# Tuning a nanobody against a Planctomycetota RNA-binding protein

The surface this nanobody covers is mostly helical, with acidic and basic side chains set among hydrophobic ones. It belongs to an RNA-binding protein from an unclassified Planctomycetota bacterium, and the sequence shown may be a single domain of that protein. All structures and affinity changes here are computed, and none has been checked by experiment.

Target sequence: MVADGMPRSISTLRDAVASFMEISGLSRQSLQDQVSRVWCELVGEDTAKNTRVSRTIRRGVLRVEVNSPTLLAELDGFRKADILHGLQERIKRKHIEGIRFKLGTGF

Starting nanobody: QVQLVESGGGLVQAGGSLRLSCAASGFTFSSRNMYWYRQAPGKEREWVAAISPDGDKTEYADSVKGRFTISRDNAKNTVYLQMNSLKPEDTAVYYCYVLYGRSYWGQGTQVTVSA

Structure prediction before any mutation:
Amino acid sequence: MVADGMPRSISTLRDAVASFMEISGLSRQSLQDQVSRVWCELVGEDTAKNTRVSRTIRRGVLRVEVNSPTLLAELDGFRKADILHGLQERIKRKHIEGIRFKLGTGF
Amino acid sequence: QVQLVESGGGLVQAGGSLRLSCAASGFTFSSRNMYWYRQAPGKEREWVAAISPDGDKTEYADSVKGRFTISRDNAKNTVYLQMNSLKPEDTAVYYCYVLYGRSYWGQGTQVTVSA
């Protein structure tokens, strides 16, 4: 989505493609891809393999399933604050105020 | 560029002690949580301890609580792990870690605890 008259720090030739991102479906998919990529970069590939990040952020909360209780305890402690700060710095288009971790199975 | 260099590992008998150091550079050390992790052969890397930027809050994995102490010296950009009452199951490569825009790991230092 290109905001009327105020594109996000973008004055590049890429703006032509961005103007068609007004289709909310594409913008939502792009956000999902961004969240997944940023998650992996923030927590590292080994940790990312043992987590599943929700496809959506609801009421500012990113939900994350974790496949081991030990990793859950790690992430839900000091790391949660660091990761949340990193998400907020790198994902400006969506309000993120929290992360909710829970134990998941099947991965 | 962020750099983390661990030292202080070695061979020690069960019940002994070691002190690990991690020298940090390339980022604002005093503004970040610092972490120790370890990885035993054939196992996934696991979190060991964490310390807040000013050092007033610490957390430990249950397996090391009461035996290990994390500390930091912000004037020296160094984080420490004092390991007491060591057990053979503490044998691992120990890594210093920081999240500073992305994950950064040190090269690791080997700790081997013999029975």

Numbering runs sequentially along each chain rather than following an antibody scheme. At the start, the nanobody's CDR1, CDR2 and framework gather around target Glu74, Phe78, Arg79 and Asp82, while CDR3 reaches Glu41, Leu42, Arg79 and Arg90. Each design is compared with the working design, the best so far, which is initially the starting nanobody.

## S103Y

Predicted affinity falls sharply with S103Y in CDR3. Ser103 makes a backbone-to-backbone hydrogen bond with target Glu41 and also bonds to the backbone of Leu42. With tyrosine, the complex cannot be modeled reliably. A large ring may be hard to fit where the chains run so close.

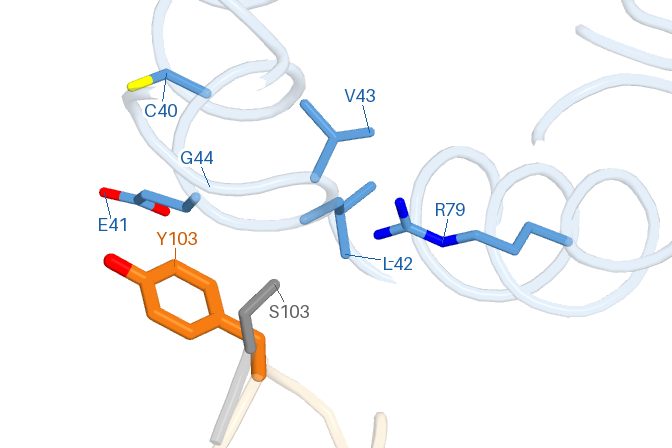
S103Y near target Glu41, Leu42 and Val43, with the old side chain gray, the new one orange and target residues blue. These views use one predicted model apiece and draw its polar contacts as dashes; the discussion ignores those that don't recur across predictions.

## Y97H

Y97H, also in CDR3, leaves predicted affinity about level. Tyr97 rests against target Arg79 and hydrogen-bonds to both it and the Leu42 backbone. Histidine retains only the bond to Arg79, suggesting that the other contacts add little. The working design keeps tyrosine.

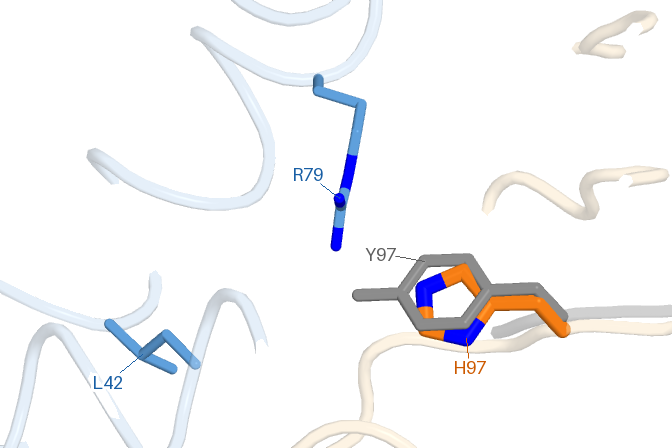
Y97H with target Leu42 and Arg79.

## Y35S/G101I

Together, Y35S in CDR1 and G101I in CDR3 bring a steep fall in predicted affinity. Tyr35 lies against target Phe78 and Arg79 and hydrogen-bonds to Asp82, while the Gly101 backbone bonds to Arg90. No dependable binding position emerges for the variant. Serine lacks tyrosine's reach and isoleucine restricts a flexible backbone, so either could be responsible.

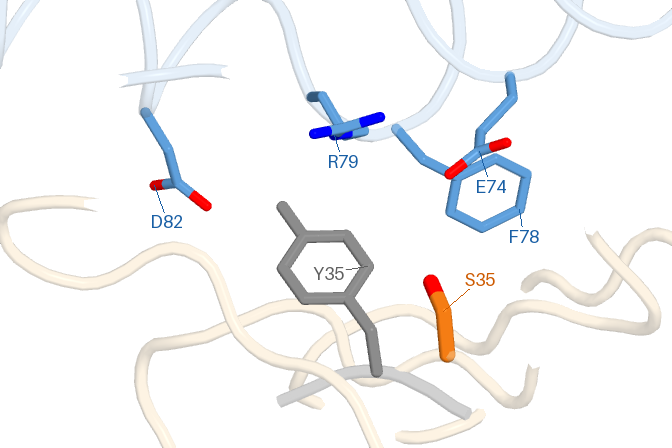
Y35S beside target Glu74, Phe78, Arg79 and Asp82.

## N33W

With N33W in CDR1, predicted affinity falls a long way. Asn33 sits against target Asp82 and hydrogen-bonds to it, whereas the tryptophan variant has no convincing fit. The bulky indole probably cannot reproduce the small amide's close approach to the carboxylate.

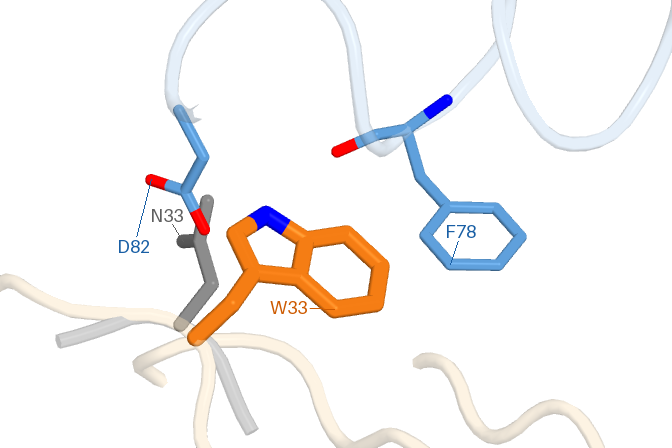
N33W near target Phe78 and Asp82.

## R32Q/Y97M

Predicted affinity drops heavily for R32Q/Y97M. Arg32 in CDR1 only grazes target His85, while Tyr97 engages Leu42 and Arg79. The changes remove a positive charge and an aromatic ring, but the resulting model is too uncertain to show which matters.

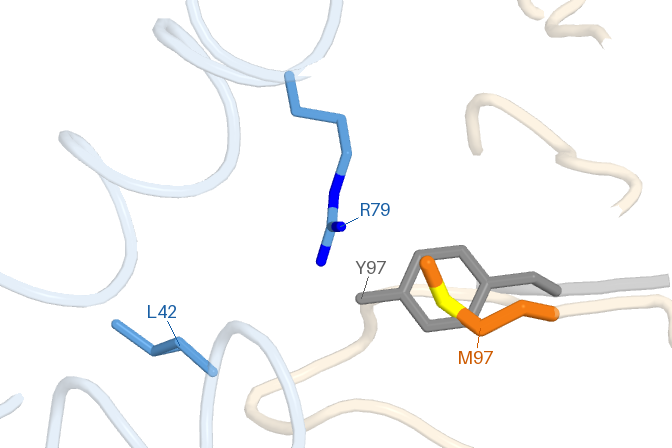
Y97M with target Leu42 and Arg79.

## Y97F

Y97F makes no appreciable difference to predicted affinity. Phenylalanine still leans on target Arg79 but, lacking the hydroxyl, loses the hydrogen bonds to Arg79 and Leu42. Nanobody Tyr35 gains a bond to the target's Phe78 backbone. The hydroxyl at position 97 appears dispensable, though the working design stays as it is.

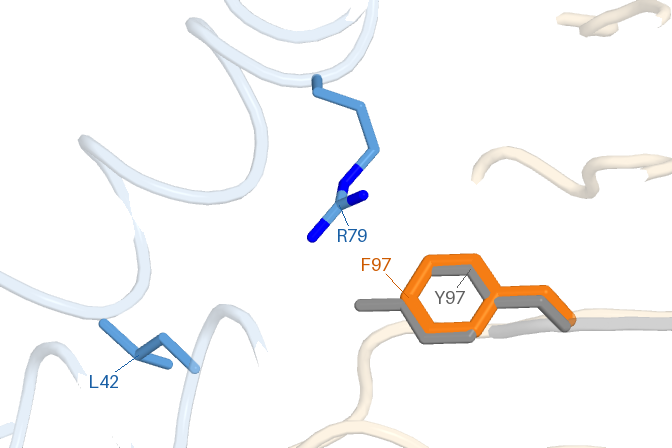
Y97F with target Leu42 and Arg79.

## S103L

Predicted affinity rises with S103L. Leucine preserves the backbone pairing with target Glu41 and trades serine's hydrogen bond to Leu42 for contact with Val43. Its branched hydrocarbon suits valine's nonpolar surface, apparently without the awkward shape of tyrosine. This becomes the working design.

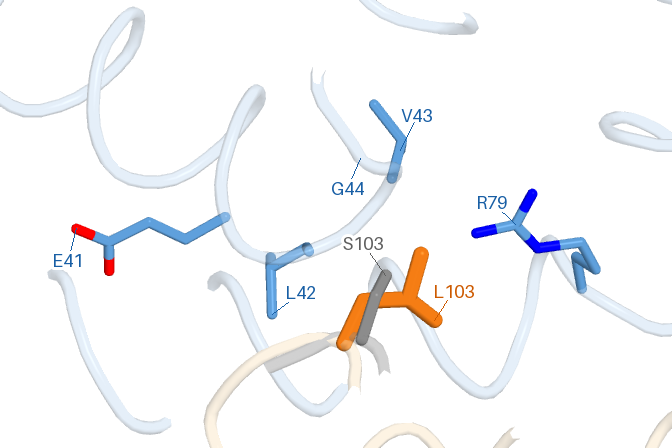
S103L beside target Glu41, Leu42, Val43 and Gly44.

## A50S/S52A

The CDR2 pair A50S/S52A sends predicted affinity far down. In the working design, Ala50 and Ser52 both touch target Phe78. The changes effectively move a hydroxyl from one position to the other, and the variant's placement becomes uncertain. The old contacts do not explain so large an effect.

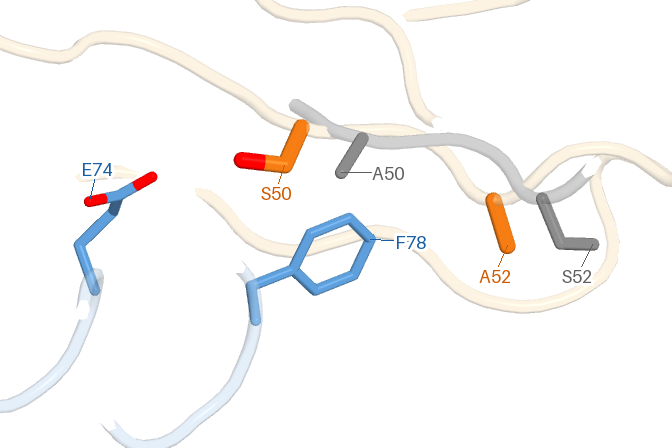
A50S/S52A near target Glu74 and Phe78.

## Y35M/L103A

Y35M/L103A lowers predicted affinity greatly, leaving no trustworthy model of the complex. Methionine cannot replace the hydroxyl that links Tyr35 to target Asp82, or the flat ring lying against Arg79. Alanine offers less surface to target Val43 than Leu103 does. Both losses could contribute.

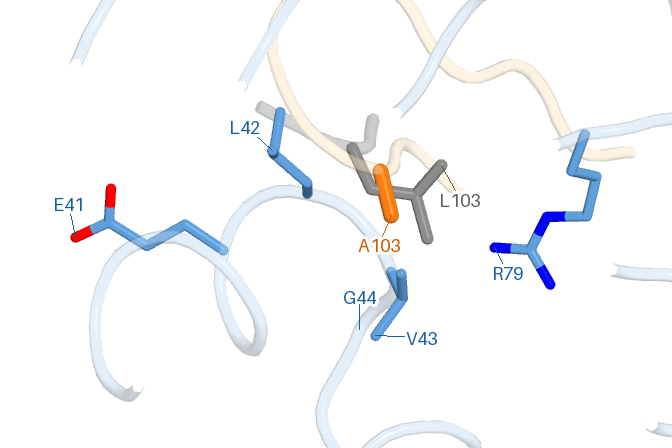
L103A beside target Glu41, Leu42, Val43 and Gly44.

## Y97D

Predicted affinity falls with Y97D. Aspartate forms a salt bridge with target Arg79 in place of tyrosine's hydrogen bond and ring contact. Nanobody Tyr37 settles against Arg79, while Glu59 loses its bond to the target's Phe78 backbone. Pairing opposite charges may not repay the cost of stripping water from a carboxylate and giving up the ring, which histidine and phenylalanine both supply. Tyr97 stays.

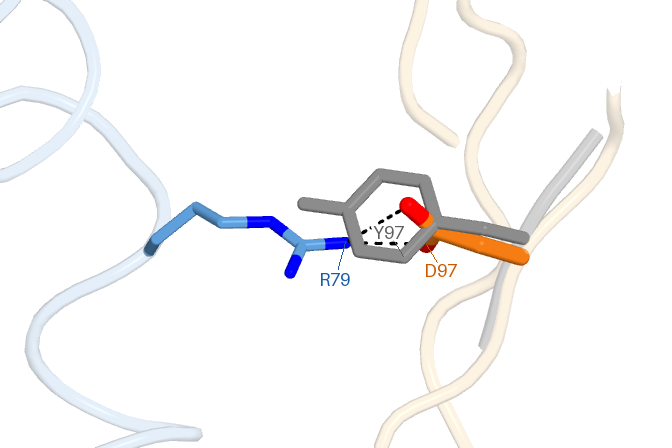
Y97D with target Arg79.

## Y35N/G101W

A large fall in predicted affinity follows Y35N/G101W, and the nanobody cannot be placed with any certainty. Asparagine is polar but probably too short to span target Arg79 and Asp82 as Tyr35 does. Tryptophan adds bulk where the Gly101 backbone bonds to target Arg90. Their effects cannot be separated.

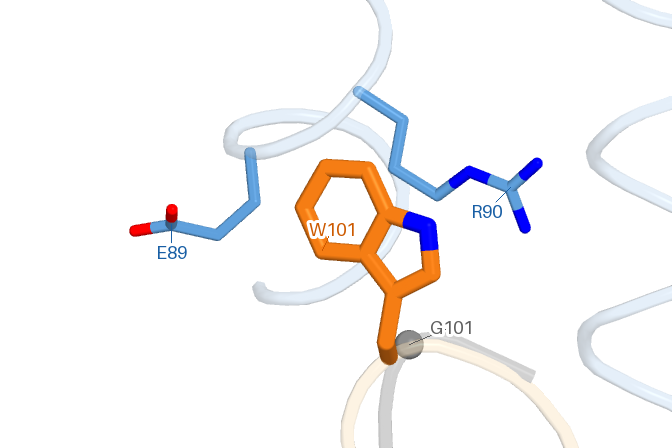
G101W near target Glu89 and Arg90.

## A50K/G101T

For A50K/G101T, predicted affinity rises. Where Ala50 touches target Phe78, Lys50 hydrogen-bonds to its backbone, a natural role for an amine on a long arm. Thr101 keeps glycine's backbone bond to target Arg90. Elsewhere in the nanobody, Trp47 gains contact with Phe78, Asn33 loses its contact with that residue, and Glu59 gives up its bond to the Phe78 backbone.

The rearrangement around Phe78 may explain the gain, but neither change is tested alone. Both join Leu103 in the working design.

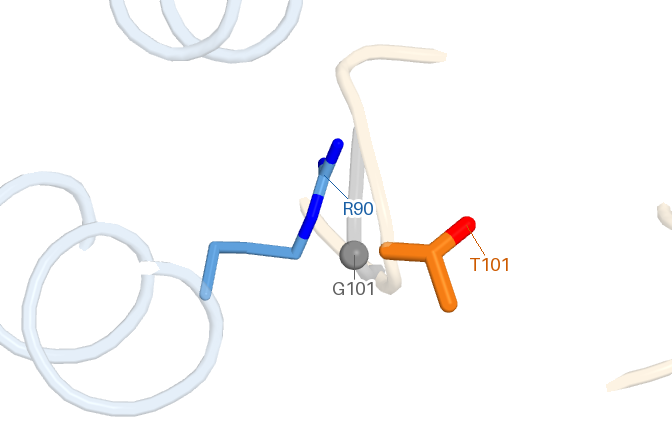
G101T with target Arg90.

## L103F

L103F cuts predicted affinity sharply. The backbone pairing with target Glu41 survives, but the ring contacts Glu41, Leu42 and Gly44 instead of Val43. Nanobody Tyr97 also regains a hydrogen bond to target Arg79. Broader contact need not mean a better fit: together with S103Y, this suggests that the site favors leucine's shape over an aromatic ring.

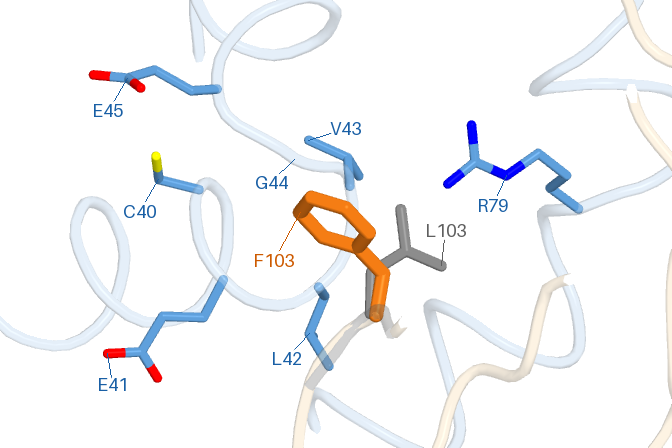
L103F beside target Glu41, Leu42, Val43 and Gly44.

## L99E

Predicted affinity falls steeply when L99E is made in CDR3. Leu99 nestles against target Leu42, Asp82 and Ile83, and the glutamate variant finds no reliable arrangement. A likely reason is that it puts a negative charge between hydrophobic side chains and next to another carboxylate.

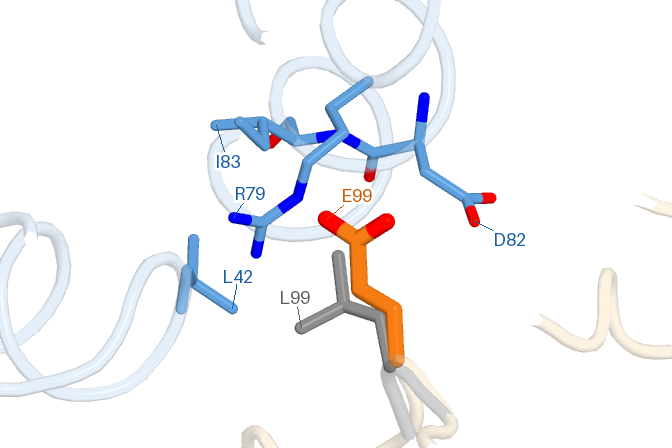
L99E laid onto the earlier design's pose, with target Leu42, Arg79, Asp82 and Ile83.

## K50A/L99F

With K50A/L99F, predicted affinity ends up far lower and the binding geometry is unresolved. Alanine removes the Lys50 bond to the target's Phe78 backbone, while phenylalanine may crowd the space Leu99 fills beside target Leu42 and Ile83. Earlier designs tolerate Ala50, which casts suspicion on Phe99 without isolating it.

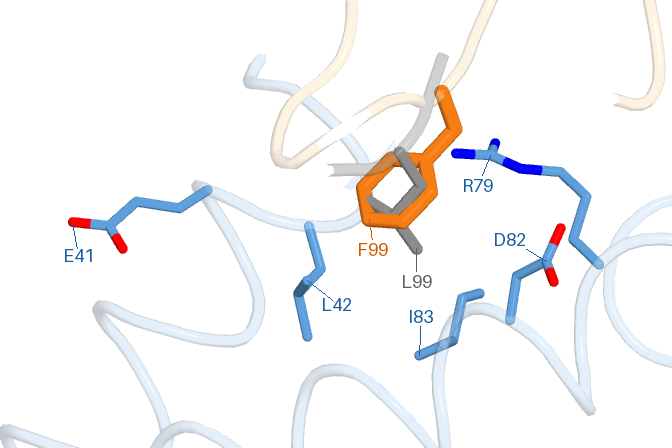
L99F among target Glu41, Leu42, Arg79, Asp82 and Ile83.

## Y35W/K50F

Y35W/K50F produces a severe fall in predicted affinity, with no credible bound structure. Tryptophan alters the ring against target Arg79 and removes the hydroxyl bonded to Asp82. Phenylalanine cannot make lysine's hydrogen bond to the Phe78 backbone. Crowding is also plausible, though neither change can be blamed alone.

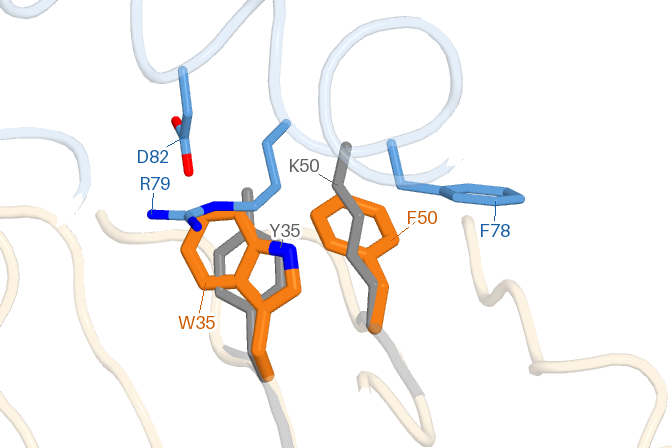
Y35W/K50F laid onto the earlier design's pose, with target Phe78, Arg79 and Asp82.

## The final design

The best design is A50K/G101T/S103L. Its predicted affinity is far higher than the starting nanobody's, and its interface is modeled with confidence.

Final nanobody: QVQLVESGGGLVQAGGSLRLSCAASGFTFSSRNMYWYRQAPGKEREWVAKISPDGDKTEYADSVKGRFTISRDNAKNTVYLQMNSLKPEDTAVYYCYVLYTRLYWGQGTQVTVSA

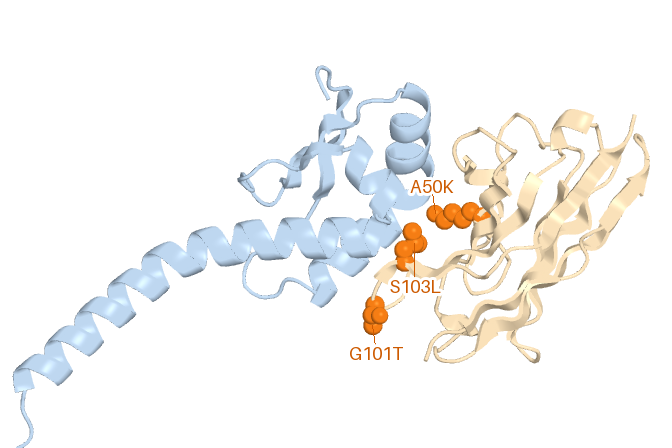
The whole final complex, with the target pale blue, the nanobody pale orange and the side chains that differ from the start as orange spheres.

## What this target wants from a binder

Along the target's Glu74 to Asp82 stretch, the predictions favor a mix of hydrogen bonds and aromatic contacts. Nanobody Asn33 and Tyr35 bond to Asp82, Tyr37 bonds to Glu74 and Arg79, and Trp47 and Glu59 lie against Phe78. Every design replacing Tyr35 fares much worse, although each carries a second change. Lys50, which reaches the Phe78 backbone, is favored in combination with Thr101, whose backbone meets Arg90.

In CDR3, the predictions favor leucine at position 99, against target Leu42 and Ile83, and at position 103, against Val43, with the backbone paired to Glu41. Position 97 accepts tyrosine, histidine or phenylalanine. They disfavor aromatic rings at 103, tryptophan at 33 and acidic side chains at 97 or 99, even where a salt bridge can form.